# Side-chain swaps in an antibody Fv against a Pontibacterium (2Fe-2S)-binding protein

The surface covered by the antibody centered on a loop rich in glycine and cysteine, flanked by helices bearing charged side chains and by a stretch near the N-terminus with an exposed isoleucine. It belonged to a (2Fe-2S)-binding protein from Pontibacterium, and the sequence used may be just one domain. All structures and binding outcomes here were predicted by computer, and none was measured.

Target: MTTSSPETAVNKAPIDKAVCICKKVRTNEFMAKITEHKAFTVDEARDVTGANTGCGACYETVEMLVAKAKAQSIA

Starting Fv: VH: EVQLQQSGAELVKPGASVKLSCTASGFTFRNSFMHWVKQRPEQGLEWIGRIDPANGNTKYDPKFQGKATITADTSSNAAYLQLSSLTSEDTAVYFCARITYIHSYWGQGTLVTVSS VL: DIVLTQSPASLAVSLGQRATISCRASESYDDGDDSLLHWYQQKPGQPPKLLIYRASYLSSGIPTRFSGSGSRTDFTLTINPVEADDVATYYCQQLSDKGDAFGGGTKLEIK

Computed backbone of the complex, before any changes:
């Protein structure tokens, strides 16, 4: 889905929450990288993004987002 | 459901080594870091370190460098804590734990008693 | 190196009153939304039990009389009202890529 993003619409801009606080990996960057690299396992997603390689506490979010990206790629 | 089952109590002599185990079930073991935590009698919790089971990478509190060695075996879904050159200061309960942003699962603890 | 300073070391509170426990971190791990600070309850002979995750979120199955607040370096656990079952030691924990740390603990007793 192509999003049209108006410049500087602060109260309309989505908050880009961290997938991994310890490695400062944000959700938009995470999803873009795993989709681009077709990294649809947790191991592959860790390799291309660095998420869940620091304190190791964000794996539940990583698993969920990887499963979501994989499901979208099959469609 | 997540379960962490720890090995039984140990009575050991000063200068010896001991290896404690923590066997995991209910989650994908290789994807989650495993932690070890020490608690001496009537004392607080001390973080020892953690391991990434996928690659064996470890991080230790500096206080435990040279004392503790953490390993993991993904074929048996187990993490291990080895303590070397034991002294009376090593007498404690040792916990393994799986700590995430939203959950914290702990084993039952293993008592290590260092006595001559 | 993260140091967590918990206060007070011990606290005696009458049944039905409020208990307030403080945890101060030497540095902040904050992404603008959440802090990587957990609160635990521990009773003798048991492992710690998670009460509050990421500073302010109530863990599943924990009564709503427990709450957490704060951000950056200053955090508070509140128990209101205190019940007899709350006699325990309470710990804060900071997660980080440099390693984790626990606060020194706060022992809660009923007066």
């Amino acid at each position: 889905m192509t999003t049209s993003s108006p410049e500087t619409a602060v109260n309309k801009a989505p908050i880009d929450k961290a997938v991994c606080i310890c490695k400062k990996v944000r959700t938009n960057e995470f999803m873009a990288k795993i989709t681009e690299h077709k990294a649809f396992t947790v191991d592959e997603a860790r390799d291309v993004t660095g998420a869940n390689t620091g304190c190791g506490a964000c794996y539940e979010t990583v698993e969920m987002l990887v499963a979501k990206a994989k499901a979208q790629s099959i469609a | 459901e997540v379960q962490l089952q720890q090995s039984g109590a140990e009575l050991v002599k000063p200068g010896a080594s001991v290896k404690l185990s923590c066997t995991a079930s209910g989650f994908t073991f290789r994807n989650s870091f495993m932690h070890w935590v020490k608690q001496r009698p009537e004392q607080g919790l001390e973080w020892i370190g953690r391991i990434d089971p996928a690659n064996g990478n470890t991080k230790y509190d500096p206080k435990f460098q040279g004392k503790a060695t953490i390993t993991a075996d993904t074929s048996s879904n187990a993490a291990y804590l080895q303590l070397s050159s034991l002294t009376s200061e090593d007498t404690a309960v040792y916990f393994c734990a799986r700590i995430t942003y939203i959950h914290s699962y702990w084993g039952q603890g293993t008592l290590v008693t260092v006595s001559s | 190196d993260i140091v967590l300073t918990q206060s007070p070391a011990s606290l005696a509170v009458s049944l039905g009153q409020r208990a307030t426990i403080s945890c101060r971190a030497s540095e902040s791990y904050d992404d603008g939304d959440d802090s990587l600070l957990h609160w635990y309850q521990q009773k003798p002979g048991q492992p710690p039990k998670l009460l509050i995750y990421r500073a302010s979120y109530l863990s599943s199955g924990i009564p709503t009389r427990f709450s957490g607040s704060g951000s950056r370096t200053d955090f508070t656990l509140t128990i209101n009202p205190v019940e007899a079952d709350d006699v325990a030691t309470y710990y804060c924990q900071q997660l980080s890529d440099k390693g984790d740390a626990f606060g020194g603990g706060t022992k809660l007793e009923i007066k």

Binder residues carry H: for the heavy chain or L: for the light chain, and target residues have no prefix. Numbering is sequential along each chain and follows no antibody scheme. Each trial was built on and compared with the parent sequence, meaning the best design up to that point.

## Trial 1: L:D31S

L:Asp31, in CDR-L1, lay against Ala18 and Ile21 and hydrogen-bonded to Arg26 through its backbone. The L:D31S variant was predicted to bind about as well as the parent sequence and was not kept. Serine retained only the Ile21 contact, while L:Asp34 also settled against Ile21. The lost contacts apparently contributed little.

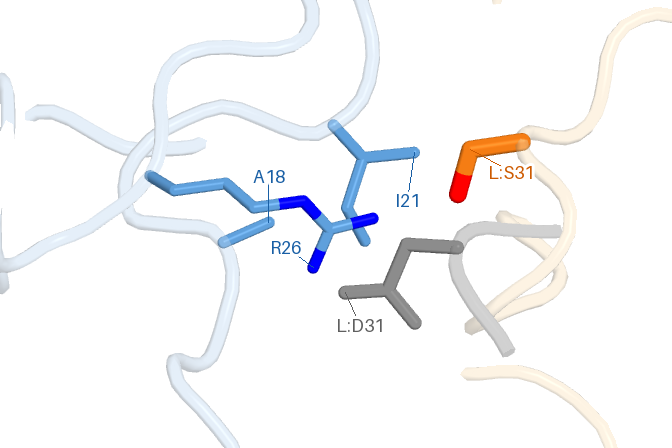
L:D31S beside Ala18, Ile21 and Arg26, with the old side chain gray, the new one orange and target residues blue. In every panel, a dashed line is a polar contact in that particular model; the description keeps to bonds found in a majority of the models.

## Trial 2: H:R98Y/H:Y101W

Both swaps fell in CDR-H3. H:Arg98 formed a salt bridge with Glu60, while H:Tyr101 touched Ile21, Ala57 and Cys58 and hydrogen-bonded to the backbones of Ile21 and Ala57. The modeled complex suggested that the pair loosened binding, so it was dropped.

H:Tyr98 only grazed Tyr59. H:Trp101 spread onto Ala18, Val19 and Cys20 but gave up the hydrogen bond to Ile21. The wider coverage may not have repaid the lost polar contacts, although neither swap could be blamed individually.

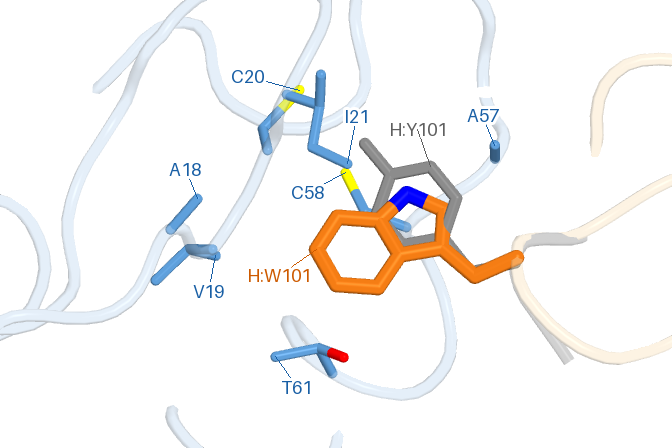
H:Y101W with Ala18, Val19, Cys20, Ile21, Ala57, Cys58 and Thr61.

## Trial 3: H:N55Y

H:Asn55, in CDR-H2, scarcely reached Arg46. Per the model, H:N55Y probably left affinity unchanged, and the parent sequence stood. Tyrosine rested on Arg46 and hydrogen-bonded to Asp47. Such contacts may have gained little over those the charged residues could already make with water.

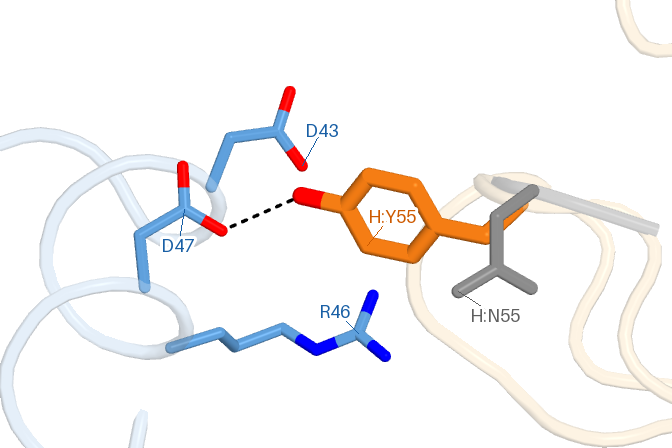
H:N55Y with Asp43, Arg46 and Asp47.

## Trial 4: H:N31R

H:Asn31, in CDR-H1, touched Val42 and Tyr59, with a hydrogen bond to Glu63 and another from its backbone to Asn52. The H:N31R variant probably bound about equally well in the model and was set aside.

Arginine kept the packing and exchanged those hydrogen bonds for a salt bridge with Asp43. Elsewhere, H:Tyr101 bonded to the Val19 backbone, L:Asp33 paired with Arg26, and L:Asp31 shifted from Ile21 to Lys24. Gains and losses seemed to cancel.

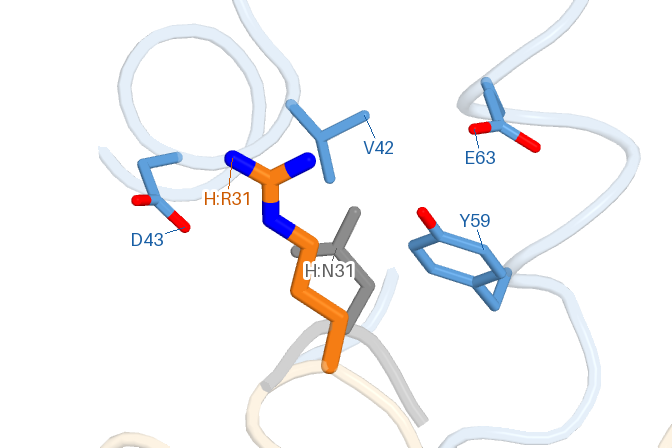
H:N31R with Val42, Asp43, Tyr59 and Glu63.

## Trial 5: H:F33L

The ring of H:Phe33, in CDR-H1, covered the central loop from Thr53 through Gly56. Modeling indicated that H:F33L weakened binding, and phenylalanine stayed. Leucine reached only Cys55 and Gly56, though L:Asp97 gained a contact with Cys22. Glycines leave the backbone exposed, and a flat ring probably covered it better than a branched side chain could.

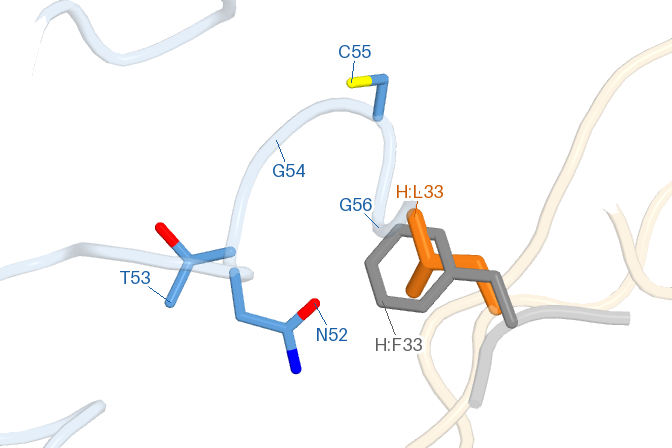
H:F33L with Asn52, Thr53, Gly54, Cys55 and Gly56.

## Trial 6: H:F33Y

The same H:Phe33, lying across Thr53 to Gly56, became tyrosine. Per the model, this probably did not alter affinity, so it was not adopted. Tyrosine preserved the full coverage and added hydrogen bonds to the Thr53 and Gly54 backbones, while the H:Thr28 backbone bonded to Tyr59. Taken with the leucine result, this suggested that the ring mattered and the hydroxyl was optional.

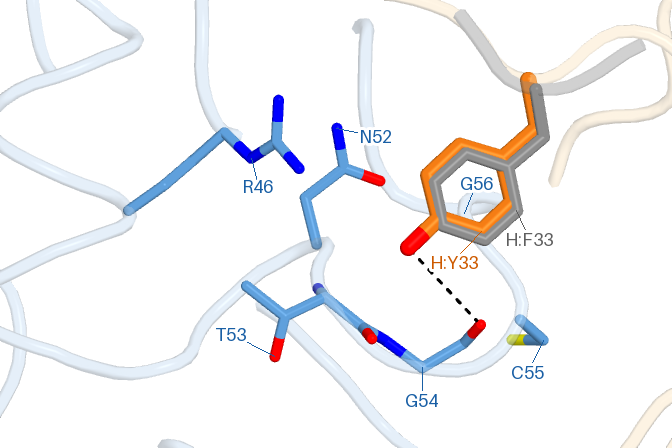
H:F33Y with Arg46, Asn52, Thr53, Gly54, Cys55 and Gly56.

## Trial 7: H:D52W

H:Asp52, in CDR-H2, held a salt bridge with Arg46. The H:D52W variant was predicted to bind far worse and was discarded. The model could not place the complex reliably, so no new contacts could be read. Loss of the charge pair and crowding by the large indole were both plausible causes.

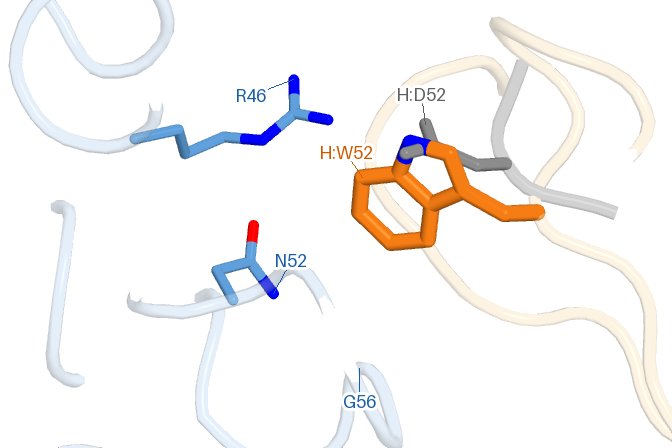
H:D52W with Arg46, Asn52 and Gly56.

## Trial 8: H:A54K

H:Ala54, in CDR-H2, made only glancing contact with Arg46. The modeled complex suggested that H:A54K tightened binding by a large margin, and the variant became the parent sequence.

Lysine lay along Asp43, hydrogen-bonded to its backbone and formed salt bridges with Asp43 and Asp47. H:Asn31 also gained contacts with Asp43 and Arg46. The two aspartates sit one helical turn apart, so a flexible cation could serve both, which probably outweighed repulsion from nearby Arg46.

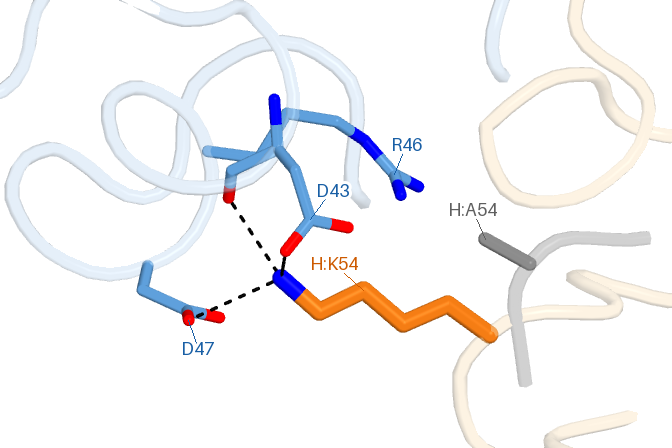
H:A54K with Asp43, Arg46 and Asp47.

## Trial 9: H:N31H/L:D34N

H:Asn31 now nestled against Val42, Asp43 and Arg46, hydrogen-bonding to the latter two, while L:Asp34 in CDR-L1 hardly touched Ile21. Per the model, the pair probably lowered affinity, and it was not kept.

H:His31 turned toward Tyr59, Asn52 and Glu63, and L:Asn34 rested on Ile21. H:Lys54 lost its salt bridge with Asp43. Disruption around Asp43 was a plausible cost, but the swaps were not tested separately.

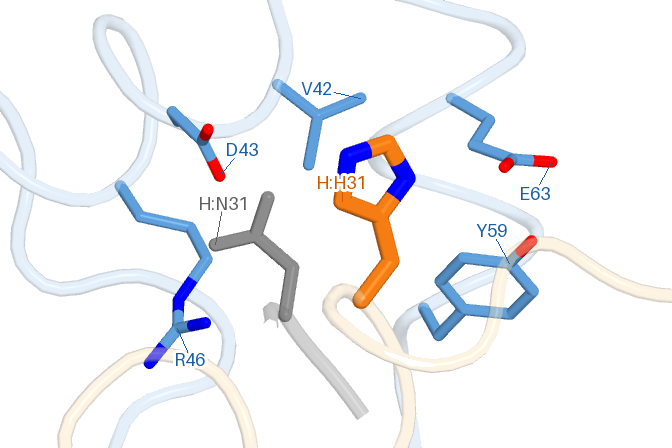
H:N31H with Val42, Asp43, Arg46, Tyr59 and Glu63.

## Trial 10: H:R98K

H:Arg98 was still paired with Glu60. The H:R98K variant probably bound worse, according to the model, and arginine was retained. Lysine merely brushed Tyr59 and Glu60, and H:Asn31 lost its hydrogen bond to Asp43, though L:Tyr29 reached Cys22. Positive charge alone seemed insufficient. Arginine's reach and broad guanidinium group may have been needed for the salt bridge, which tyrosine had also lost.

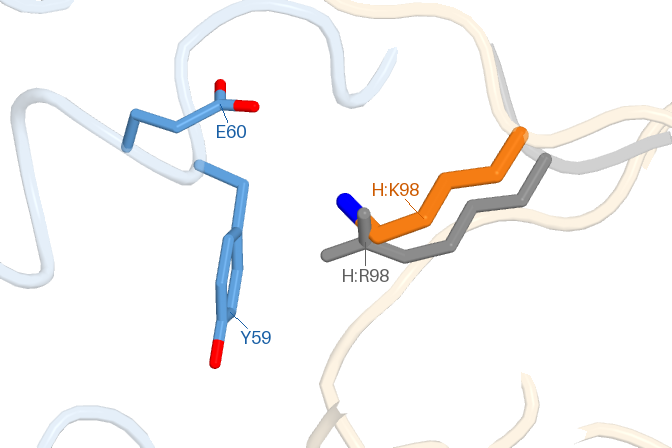
H:R98K with Tyr59 and Glu60.

## Trial 11: L:D31L

In this parent sequence, L:Asp31 had no stable contact with the target. The modeled complex suggested that L:D31L did not change binding, and it was left out. Leucine touched Ala18, Ile21, Lys24 and Arg26, yet this packing brought no evident benefit. As with serine, the position seemed tolerant, perhaps because it lay at the rim of the interface.

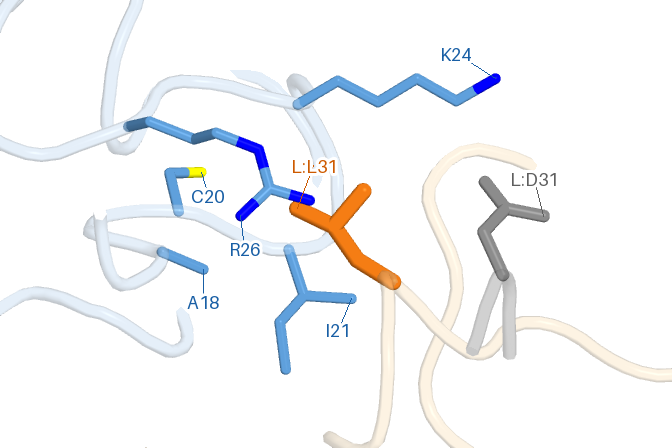
L:D31L with Ala18, Cys20, Ile21, Lys24 and Arg26.

## Trial 12: H:Y101E/L:D97I

H:Tyr101 lay against Ile21, Ala57 and Cys58, with hydrogen bonds to the Ile21 and Ala57 backbones. L:Asp97, in CDR-L3, skimmed Cys22 and Cys55. Per the model, the pair probably boosted affinity, and both swaps entered the parent sequence.

H:Glu101 let go of Ile21, kept the Ala57 and Cys58 contacts and hydrogen-bonded to Thr61, despite approaching the like charge of Glu60. L:Ile97 packed against Cys22 and Gly54, an uncharged patch that may suit a hydrophobic group better than a carboxylate. Either swap, or both, could have supplied the gain.

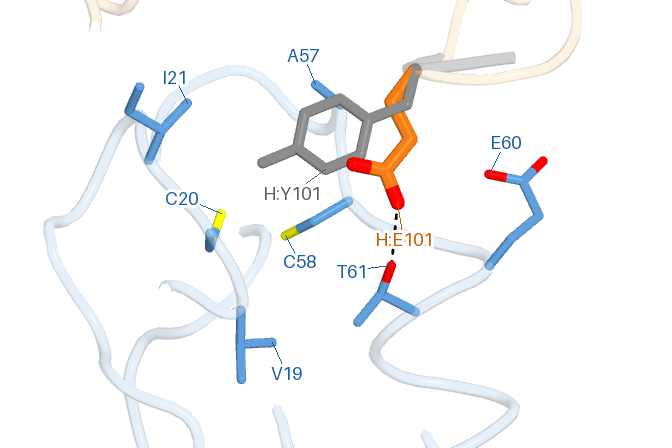
H:Y101E with Val19, Cys20, Ile21, Ala57, Cys58, Glu60 and Thr61.

## Trial 13: H:S32D/H:R50K

H:Ser32, in CDR-H1, was only just in contact with Tyr59. H:Arg50, in CDR-H2, lay on Cys55 and hydrogen-bonded to the Gly54 backbone. The double variant was predicted to bind far worse and was dropped.

H:Asp32 bonded to Asn52 and touched Tyr59. H:Lys50 bonded to the Gly54 and Cys55 backbones but no longer packed against Cys55. Meanwhile, H:Asn31 lost its hydrogen bonds to Asp43 and Arg46. That disturbance, the lost packing or an added negative charge near an acidic surface could each have contributed.

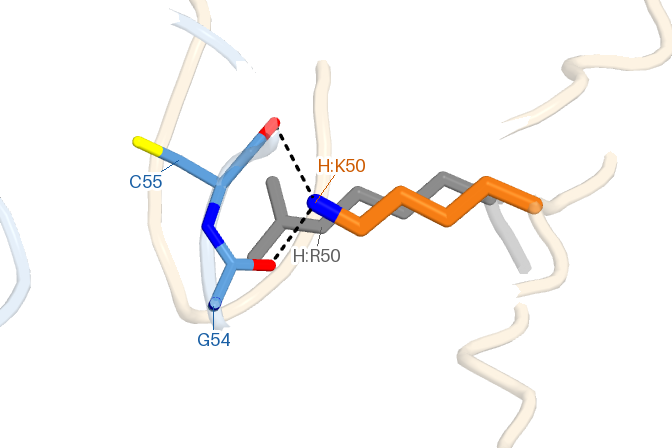
H:R50K with Gly54 and Cys55.

## Trial 14: H:E101V/H:I102R

H:Glu101 touched Ala57 and Cys58 and hydrogen-bonded to Thr61 and the Ala57 backbone. Its CDR-H3 neighbor H:Ile102 leaned on Glu60. The modeled complex suggested that the pair loosened binding greatly, so the parent sequence stood.

Valine kept only the Ala57 contacts, and arginine barely met Glu60 despite its opposite charge. H:Asn31 also lost its bond to Asp43. Both sites had shed contacts, so the cost could not be assigned to either.

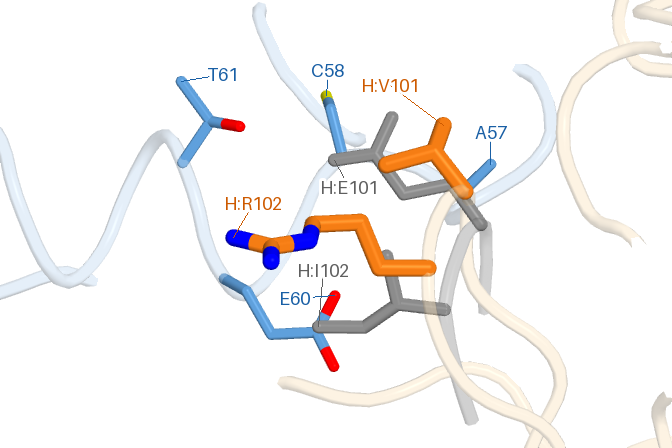
H:E101V/H:I102R with Ala57, Cys58, Glu60 and Thr61.

## Trial 15: L:D34K

L:Asp34 had only a marginal contact with Ile21. Per the model, L:D34K probably raised affinity, and it was carried forward. Lysine ran along Ala18 and Ile21 and hydrogen-bonded to Thr61 and the Val19 backbone, while L:Asp33 gained contacts with Ala18. A long side chain with a hydrogen-bond donor at its tip likely bridged a gap that aspartate could not span.

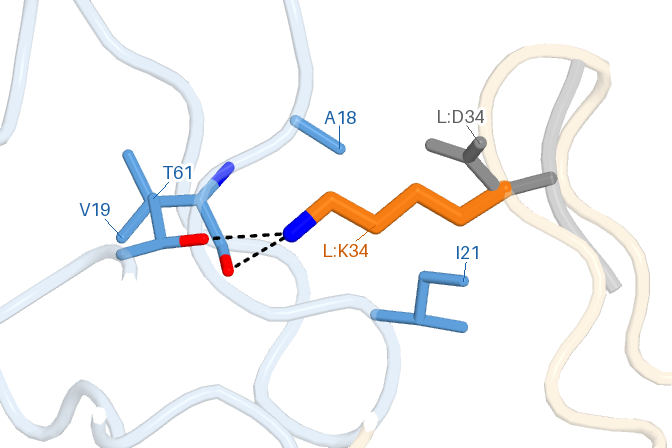
L:D34K with Ala18, Val19, Ile21 and Thr61.

## Trial 16: H:E101V

This swap was now made alone, with H:Glu101 still engaging Ala57, Cys58 and Thr61. The variant was predicted to bind far worse, and glutamate stayed.

Valine again kept only Ala57. L:Asp31 lost Ile21 and a salt bridge it had formed with Arg26, and L:Asp33 lost its bond to Ala18. Valine was probably too short to reach Cys58, which tyrosine, tryptophan and glutamate had all touched. Since H:Glu101 and L:Lys34 both met Thr61, their opposite charges may also have steadied CDR-L1.

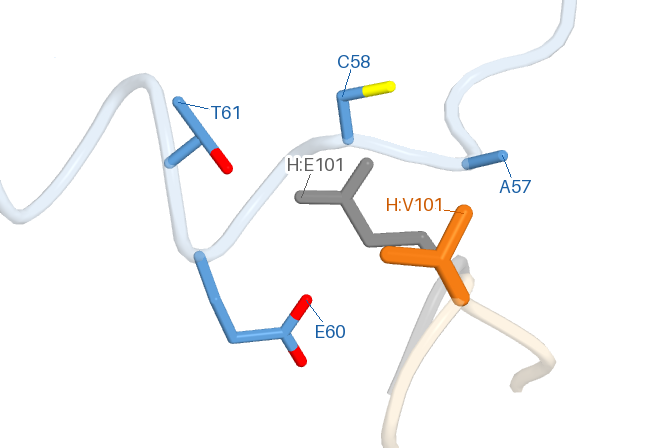
H:E101V with Ala57, Cys58, Glu60 and Thr61.

## Trial 17: L:L95I

L:Leu95, in CDR-L3, sat against Ala57. The modeled complex suggested that L:L95I left binding unchanged, and leucine was kept. Isoleucine touched Cys55 instead, apparently trading one small nonpolar contact for another.

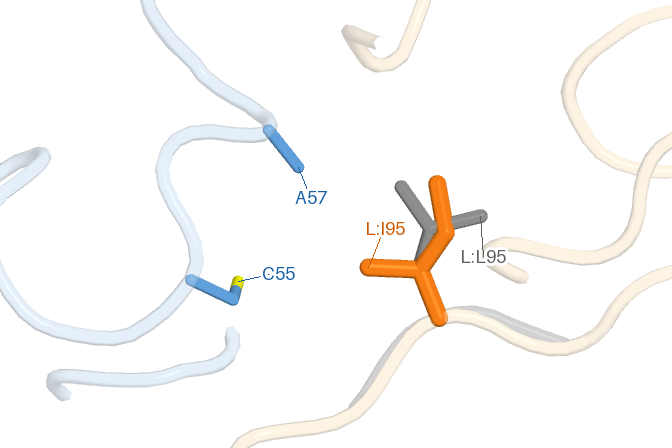
L:L95I with Cys55 and Ala57.

## Trial 18: L:D33E/L:L95I

L:Asp33, in CDR-L1, touched Lys17 and Ala18 and hydrogen-bonded to the Ala18 backbone, while L:Leu95 sat against Ala57. Per the model, the pair probably did not alter affinity, and it was not adopted. Glutamate kept the hydrogen bond and exchanged the packing for a salt bridge with Arg26, and isoleucine again moved to Cys55. Since L:L95I alone had been neutral, the longer acid probably added little.

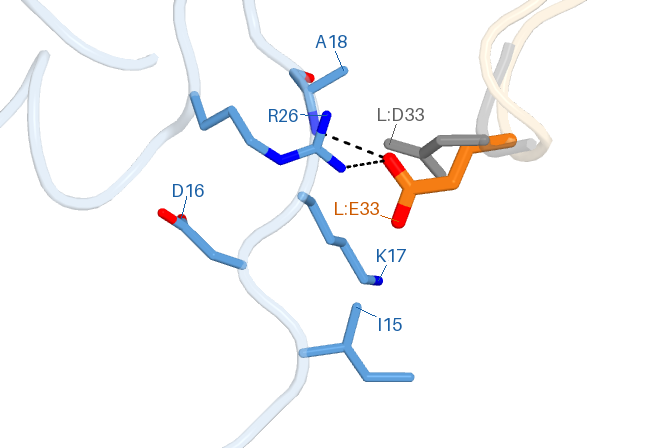
L:D33E with Ile15, Asp16, Lys17, Ala18 and Arg26.

## The best design

The best design came from trial 15 and carried H:A54K/H:Y101E/L:D34K/L:D97I. It was predicted to bind far better than the starting Fv, with a confidently modeled interface.

Final Fv: VH: EVQLQQSGAELVKPGASVKLSCTASGFTFRNSFMHWVKQRPEQGLEWIGRIDPKNGNTKYDPKFQGKATITADTSSNAAYLQLSSLTSEDTAVYFCARITEIHSYWGQGTLVTVSS VL: DIVLTQSPASLAVSLGQRATISCRASESYDDGDKSLLHWYQQKPGQPPKLLIYRASYLSSGIPTRFSGSGSRTDFTLTINPVEADDVATYYCQQLSIKGDAFGGGTKLEIK

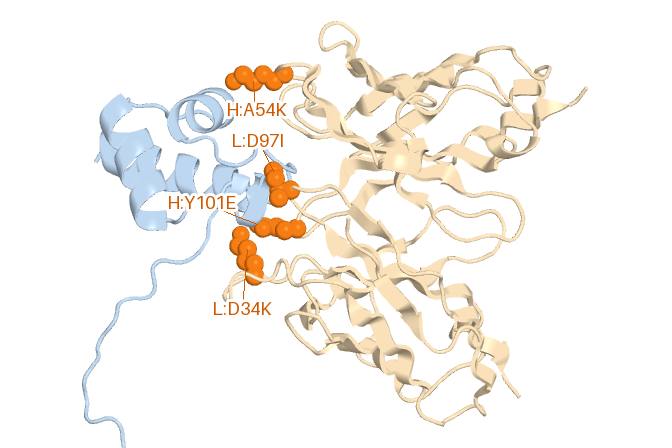
The whole final complex, with the target pale blue, the binder pale orange and side chains that differ from the start shown as orange spheres.

## What the predictions favored against this target

On the helix bearing Asp43, Arg46 and Asp47, the predictions favored complementary charges. H:Lys54 bridged the aspartates and gave the largest predicted gain from a single swap, supported by H:Arg30 at Asp43, H:Asp52 at Arg46 and the hydrogen bonds of H:Asn31. Over the glycine-rich loop, they favored an aromatic ring at H:33, with H:Arg50 and the nonpolar L:Ile97 alongside, though those two positions were only changed in pairs.

Around Glu60 and Thr61, reach appeared important. The model preferred arginine at H:98, backed by H:Thr100, H:Ile102 and H:His103 on Glu60. It also favored long polar side chains meeting at Thr61, glutamate at H:101 and lysine at L:34.

The swaps to avoid were leucine at H:33, tryptophan at H:52, lysine at H:98 and valine at H:101. The H:S32D/H:R50K pair was also strongly disfavored, and several weaker variants had lost contacts with Asp43. Added or rearranged contacts at H:55, L:31, L:33 and L:95 left predicted binding about the same, so touching more of the target was not enough by itself.